The target was a DUF6988 family protein from Xanthomonadaceae.

Target sequence: MSDEDDSVEQLEILFAQSESLRSQVLQIIDLPLYPRDARCRTSALLCSLSLDHCDGALSLLAQGIFPSALVVHRAQFEAVLRGVWVLYGANDGQVGKLASHLDPISEQAAKSLPGAKEMMDVLANKAPAPAYDAIQEFSQYNLKALNSYVHAGIHPLRSHEEGMQPELVVQALKNINGVGVLAALQLAVLTRVPDLQAAVLAISEQHRDVLRFKDNE

Starting minibinder sequence: DIFLPEGFFMSKKEMKKARKAAKKRLEEDPSSPEARIAYLVLSAIINGESLDDLFKSEEYKEAKERARE

Structure prediction before any mutation:
Amino acid sequence: MSDEDDSVEQLEILFAQSESLRSQVLQIIDLPLYPRDARCRTSALLCSLSLDHCDGALSLLAQGIFPSALVVHRAQFEAVLRGVWVLYGANDGQVGKLASHLDPISEQAAKSLPGAKEMMDVLANKAPAPAYDAIQEFSQYNLKALNSYVHAGIHPLRSHEEGMQPELVVQALKNINGVGVLAALQLAVLTRVPDLQAAVLAISEQHRDVLRFKDNE
Amino acid sequence: DIFLPEGFFMSKKEMKKARKAAKKRLEEDPSSPEARIAYLVLSAIINGESLDDLFKSEEYKEAKERARE
């Protein structure tokens, strides 16, 4: 059995563990929201969108479609960031813009919504520290490279021409899973029962091999 | 009223504390599906039991069905 066969088998194990993590977390966070106001519904919708992107990014990564996987991963991060920002940082007018039905007027109004840097600046003083620290750490190390993928910069050109080393695939897999856990934790917060947050974290502990956030010691 | 445990991971000591808190909440409100789900999940993990088996169990399925009511 060659070293390449061992690498492929290890990646398949990590993808299966990633699916296990996502499936187990979804089993416990698919619960009603309280309250059901526009702020909480919009935050939950954004976190759900982030989890859909998580599935998409992992699928593309498993198929070896690396630049597309990382474009989707960038969208995954944006969605959960905005989901956290909606709950803790957005004012009522901003929530209203996101909750509006799509038409030319609401589309124009949405152009005034903040980008990632502005949302993160607001969250520094308004979000719980563990949530902000995870967002800031992810952004510090990953956001510039991910933006390069969205804009067809040097990162996707090299990945497309040369392929992606297995170590970088594993790193991307762990990052995608970590952002997925963040979205799941935000959804658990919206159930208003802190016991579910603990359950999500306990499930994450069982899947350390496919996670990177604050566990790489 | 909104809790985020430190970091994204839990020691076994922290899991046992969380299980105790979930059990206490369940004793105060036996109809809480959230507390029951958390208690069942934490108990399975602490005891080294399969979560996939838990999720297939009738006890877990009943807790989930009550959460949707």

All structures and effects described here came from computational prediction, and none was confirmed by experiment.

## Design 1: positions 3 and 25

The binder mutations F3->P and R25->E together made the modelled interaction far weaker. In the first helix, R25 had lain against the target's P194 and formed a salt bridge with its D195. Glutamate replaced that attraction with two neighboring negative charges, and binder residues I45 and L51 also lost contact with target I203. Loop position 3 only grazed the target with either side chain. Charge repulsion was the likelier cause, although proline's restriction of the backbone could have contributed.

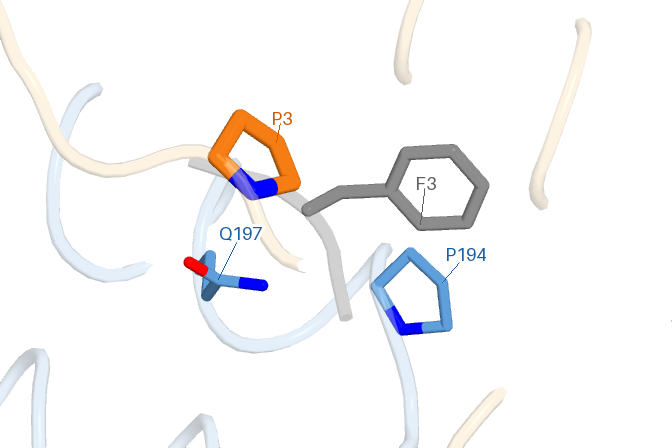
F3->P near target P194 and Q197, with the old side chain in gray, the new one in orange and target residues in blue. Throughout, dashed lines are the polar contacts of just the one model drawn; the description keeps to bonds found in a majority of the models.

## Design 2: position 21

With A21->E, the design ranked about level with the incumbent, still the starting sequence. Both alanine and glutamate at this first-helix position barely reached the target's D195. The added negative charge was probably too peripheral to matter.

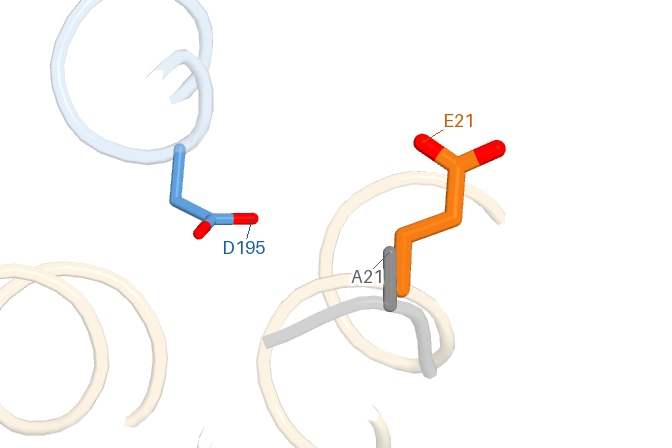
A21->E beside target D195.

## Design 3: positions 4 and 42

Combining L4->M with L42->W was predicted to impair binding severely. Loop residue L4 had hardly touched the target, whereas methionine rested on target V181, L211, R212 and F213 and made a backbone hydrogen bond with R212. In the second helix, tryptophan pressed against target A198 and A199, which leucine had only brushed.

These gains came with a shifted pose, in which the binder's F8 left target V181 and L182. The bulky indole may have pushed the binder out of register, but neither mutation was tested alone.

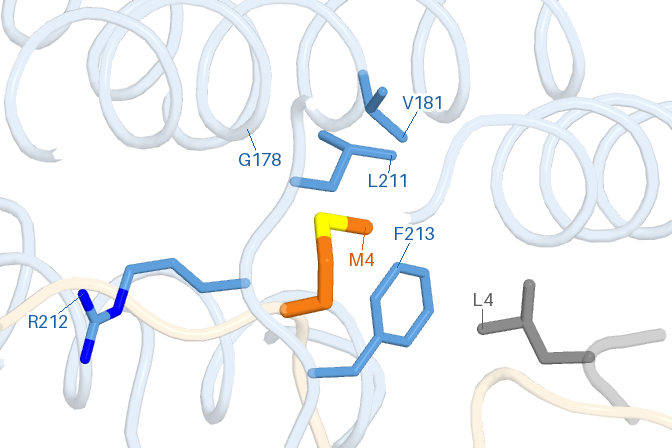
L4->M among target V181, L211, R212 and F213, with the old binder laid onto the new pose.

## Design 4: position 4

L4->I left predicted binding essentially unchanged. Isoleucine settled against the target's R212, and the binder's F8 gained a contact with target G178. Exchanging one aliphatic side chain for its isomer apparently rearranged the loop without improving its fit.

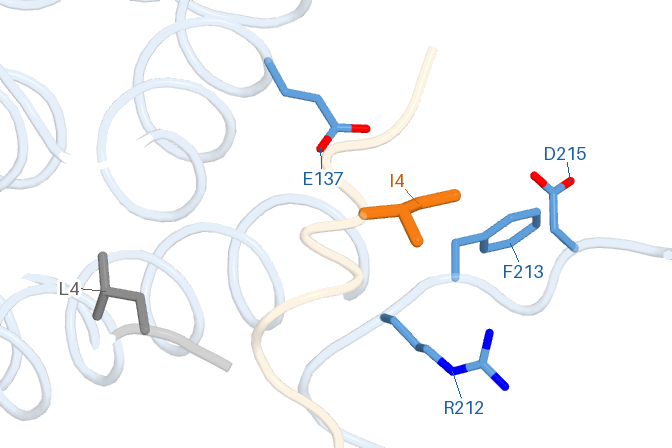
L4->I near target E137, R212 and F213, with the old binder laid onto the new pose.

## Design 5: positions 4 and 15

The design carrying L4->N and M15->P ranked worse than the incumbent. Asparagine only skimmed target R212 and F213. M15, in the first helix, had covered target A202 and E205, but proline kept no stable contact. The pose moved, and the binder's V41 came away from target I203. Proline lacks both methionine's reach and the amide hydrogen used in helical hydrogen bonding, making it the more plausible cause, though the pairing left this unproven.

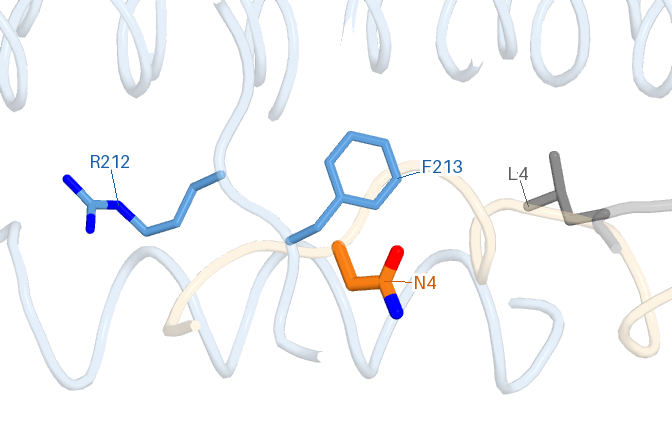
L4->N beside target R212 and F213, with the old binder laid onto the new pose.

## Design 6: position 2

Shortening the side chain with I2->V had no clear effect on the modelled interaction. Isoleucine had made glancing contact with target Q197, and valine did the same with target E137, Y141 and R212. The binder's D1 gained a salt bridge to R212 without evident benefit, suggesting a terminus with several comparable placements.

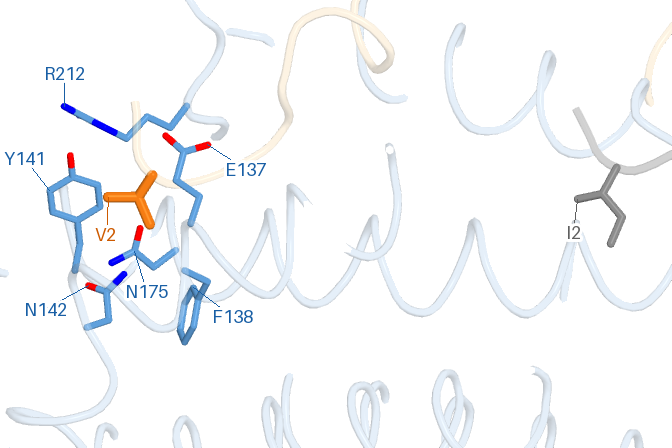
I2->V near target E137, Y141 and R212, with the old binder laid onto the new pose.

## Design 7: positions 34 and 60

With E34->I and Y60->F, the binder was predicted to bind better, and this design became the incumbent. In the second helix, E34 had held a carboxylate against the target's nonpolar V193 and L196. Isoleucine kept those contacts and added T191, plausibly avoiding the cost of stripping water from a charge.

In the fourth helix, Y60 had hydrogen-bonded to the backbone of target Q27. Phenylalanine gave up that bond and laid its ring on target Q27 and I28, while the binder's K64 gained another hydrogen bond to Q27. Both mutations matched nonpolar groups to nonpolar surface, but their contributions could not be separated.

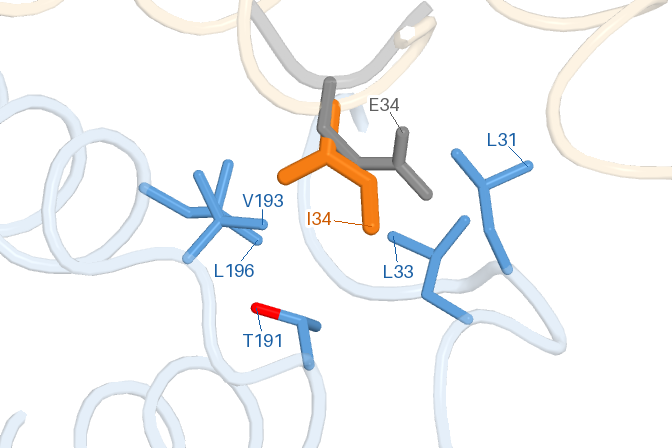
E34->I among target L33, T191, V193 and L196.

## Design 8: position 35

Adding A35->V strengthened the modelled interaction, and the mutation joined the two already in the incumbent. Like alanine, valine in this second-helix position only brushed target V193 and D195, so the contacts did not explain the gain. Slightly better shielding of the nonpolar patch beside binder I34 was one possibility.

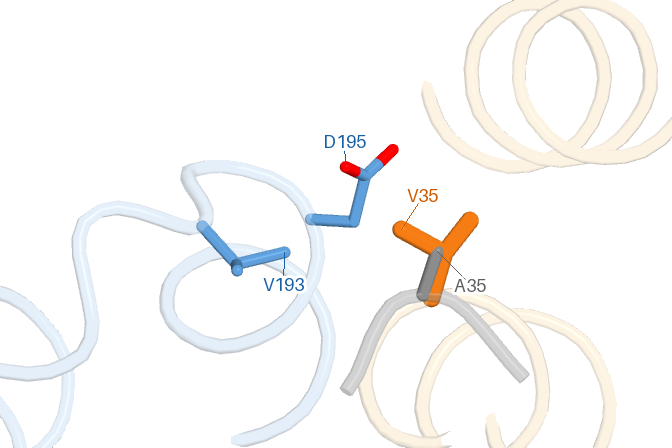
A35->V beside target V193 and D195.

## Design 9: position 3

F3->L ranked much the same as the incumbent. Phenylalanine had hovered near target E137, Y141 and R212, and leucine lay more closely against R212. This loop position did not appear to need an aromatic ring.

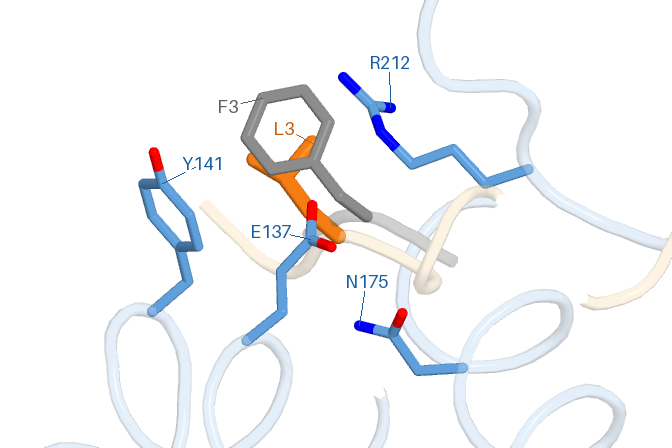
F3->L near target E137, Y141 and R212.

## Design 10: position 68

R68->A was predicted neither to improve nor to impair binding. At the end of the fourth helix, alanine touched the target's P32 just as arginine had. The contact probably depended on atoms near the backbone, leaving the long charged side chain dispensable.

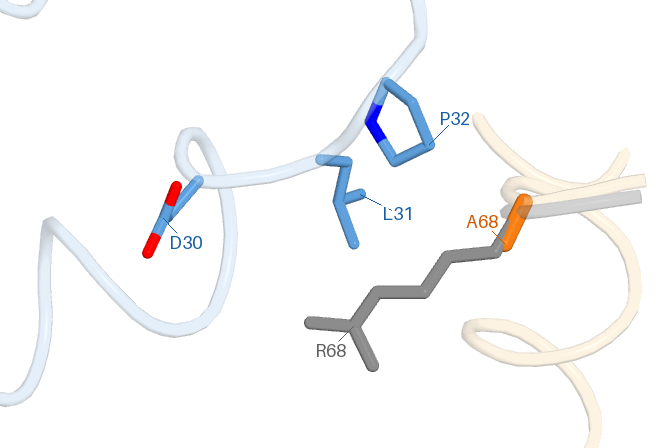
R68->A beside target D30, L31 and P32.

## Design 11: position 10

After M10->I, the modelled interaction was about as strong as before. Both side chains reached from the binder's loop onto target A198, L201 and A202. This hydrophobic patch seemed to accept a branched side chain as readily as a flexible one.

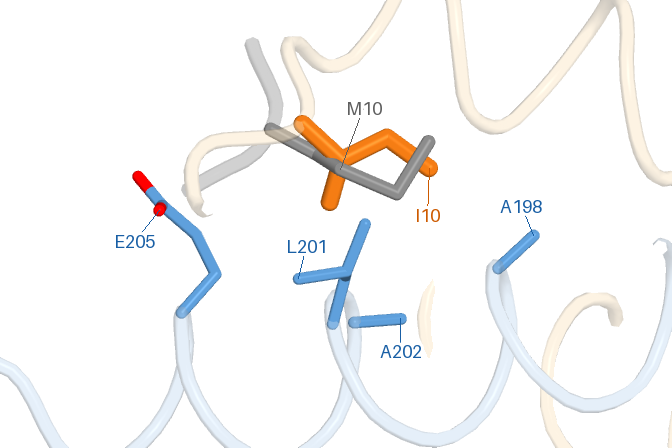
M10->I against target A198, L201 and A202.

## Design 12: positions 6 and 60

Together, E6->H and F60->H made little difference to the ranking. Loop residue E6 had no consistent partner, whereas H6 leaned on target K214. The smaller, more polar ring of H60 largely withdrew from target Q27 and I28, but the binder's F55 regained I28 and its R68 formed a salt bridge with target D30. Gains may have offset losses, or F60 may have contributed little to begin with.

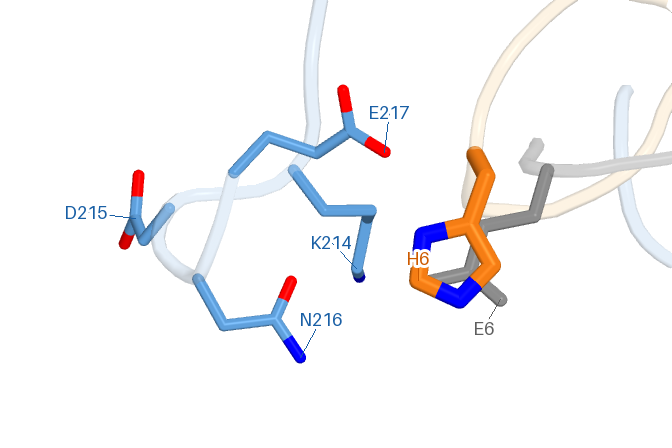
E6->H near target K214, D215, N216 and E217.

## Design 13: positions 4 and 64

The pair L4->Q and K64->R was predicted to bind about as well as the incumbent. There, L4 had rested on target G178 and L211. Glutamine moved onto target R212 and F213, hydrogen-bonding to the F213 backbone, while its own backbone bonded to target E137. In the fourth helix, arginine kept lysine's bond to the target's Q27 backbone, lost the other bond to Q27 and touched target L31. Exposed hydrogen bonds replace bonds to water, which may explain why the new ones brought no net gain.

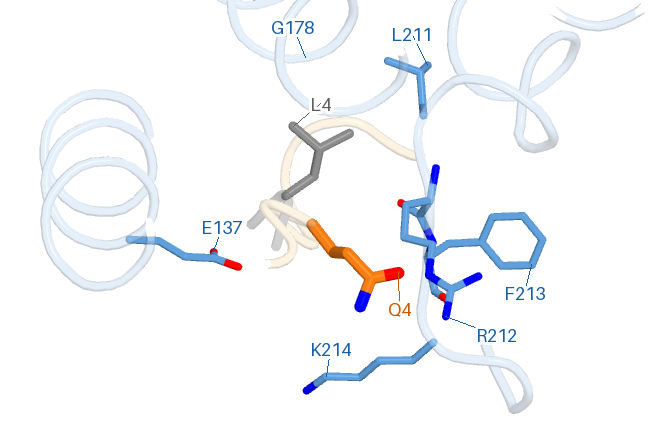
L4->Q among target E137, L211, R212 and F213.

## Design 14: positions 42 and 67

Introducing L42->M and A67->Y weakened the modelled interaction. L42 had covered target A198 and A199 in the incumbent, and methionine kept only A198. In the fourth helix, tyrosine retained alanine's contact with target L31 and added packing and a hydrogen bond to the backbone of target P32. The binder's I34, however, lost target L33. Poorer fit at position 42 or crowding by tyrosine could have been responsible, and the contacts did not settle which.

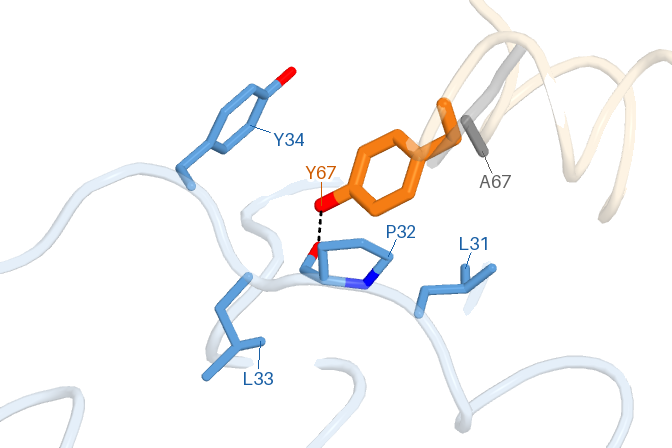
A67->Y beside target L31, P32, L33 and Y34.

## Design 15: position 1

D1->E left the ranking practically unchanged. Both acidic residues barely met target Y141 and R212, so an extra methylene at the binder's tip probably had little to act on.

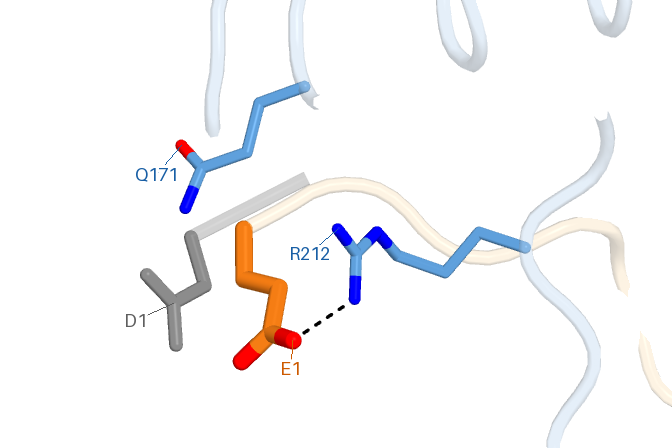
D1->E near target Q171 and R212.

## What the predictions favored

The best design overall was design 8, carrying E34->I, A35->V and Y60->F. It ranked far better than the start, and its interface was predicted with confidence.

Final sequence: DIFLPEGFFMSKKEMKKARKAAKKRLEEDPSSPIVRIAYLVLSAIINGESLDDLFKSEEFKEAKERARE

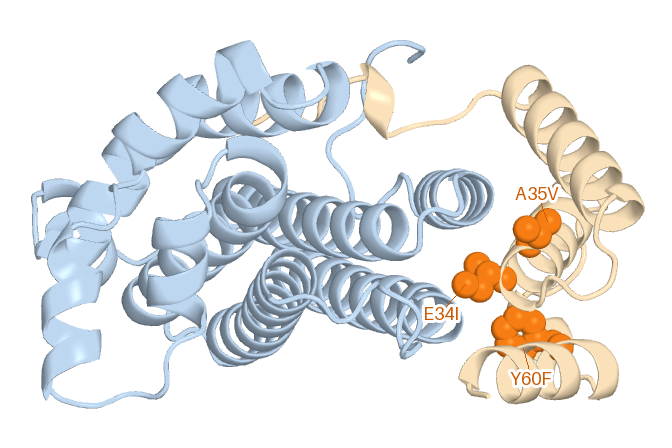
The final complex, with the target in pale blue, the binder in pale orange and the side chains that differ from the start as orange spheres.

The predictions favored a largely nonpolar binding face. Binder F8 lay on target L182 and L185, and F9 on target F213. Binder M10, M15, V41, L42 and I45 covered the target helix from A198 to Q206, with isoleucine serving equally at position 10. Branched aliphatic residues suited binder positions 34 and 35 near target V193, although only valine 35 was shown to help alone. Binder F55 and F60 covered target Q24, Q27 and I28, and histidine at 60 was tolerated in one pairing.

Polar contacts supplemented this face: binder R25 paired with target D195, D52 hydrogen-bonded to target Q24, and lysine or arginine at 64 bonded to the backbone of target Q27. Binder positions 1 to 4, 21 and 68 accepted substitutions without clear gain.

The modelled results argued for avoiding a negative charge at binder position 25, proline at 3 or 15, tryptophan or methionine at 42, and tyrosine at 67, though each warning came from a double mutation. Extra contacts alone did not predict stronger binding, particularly when the pose shifted.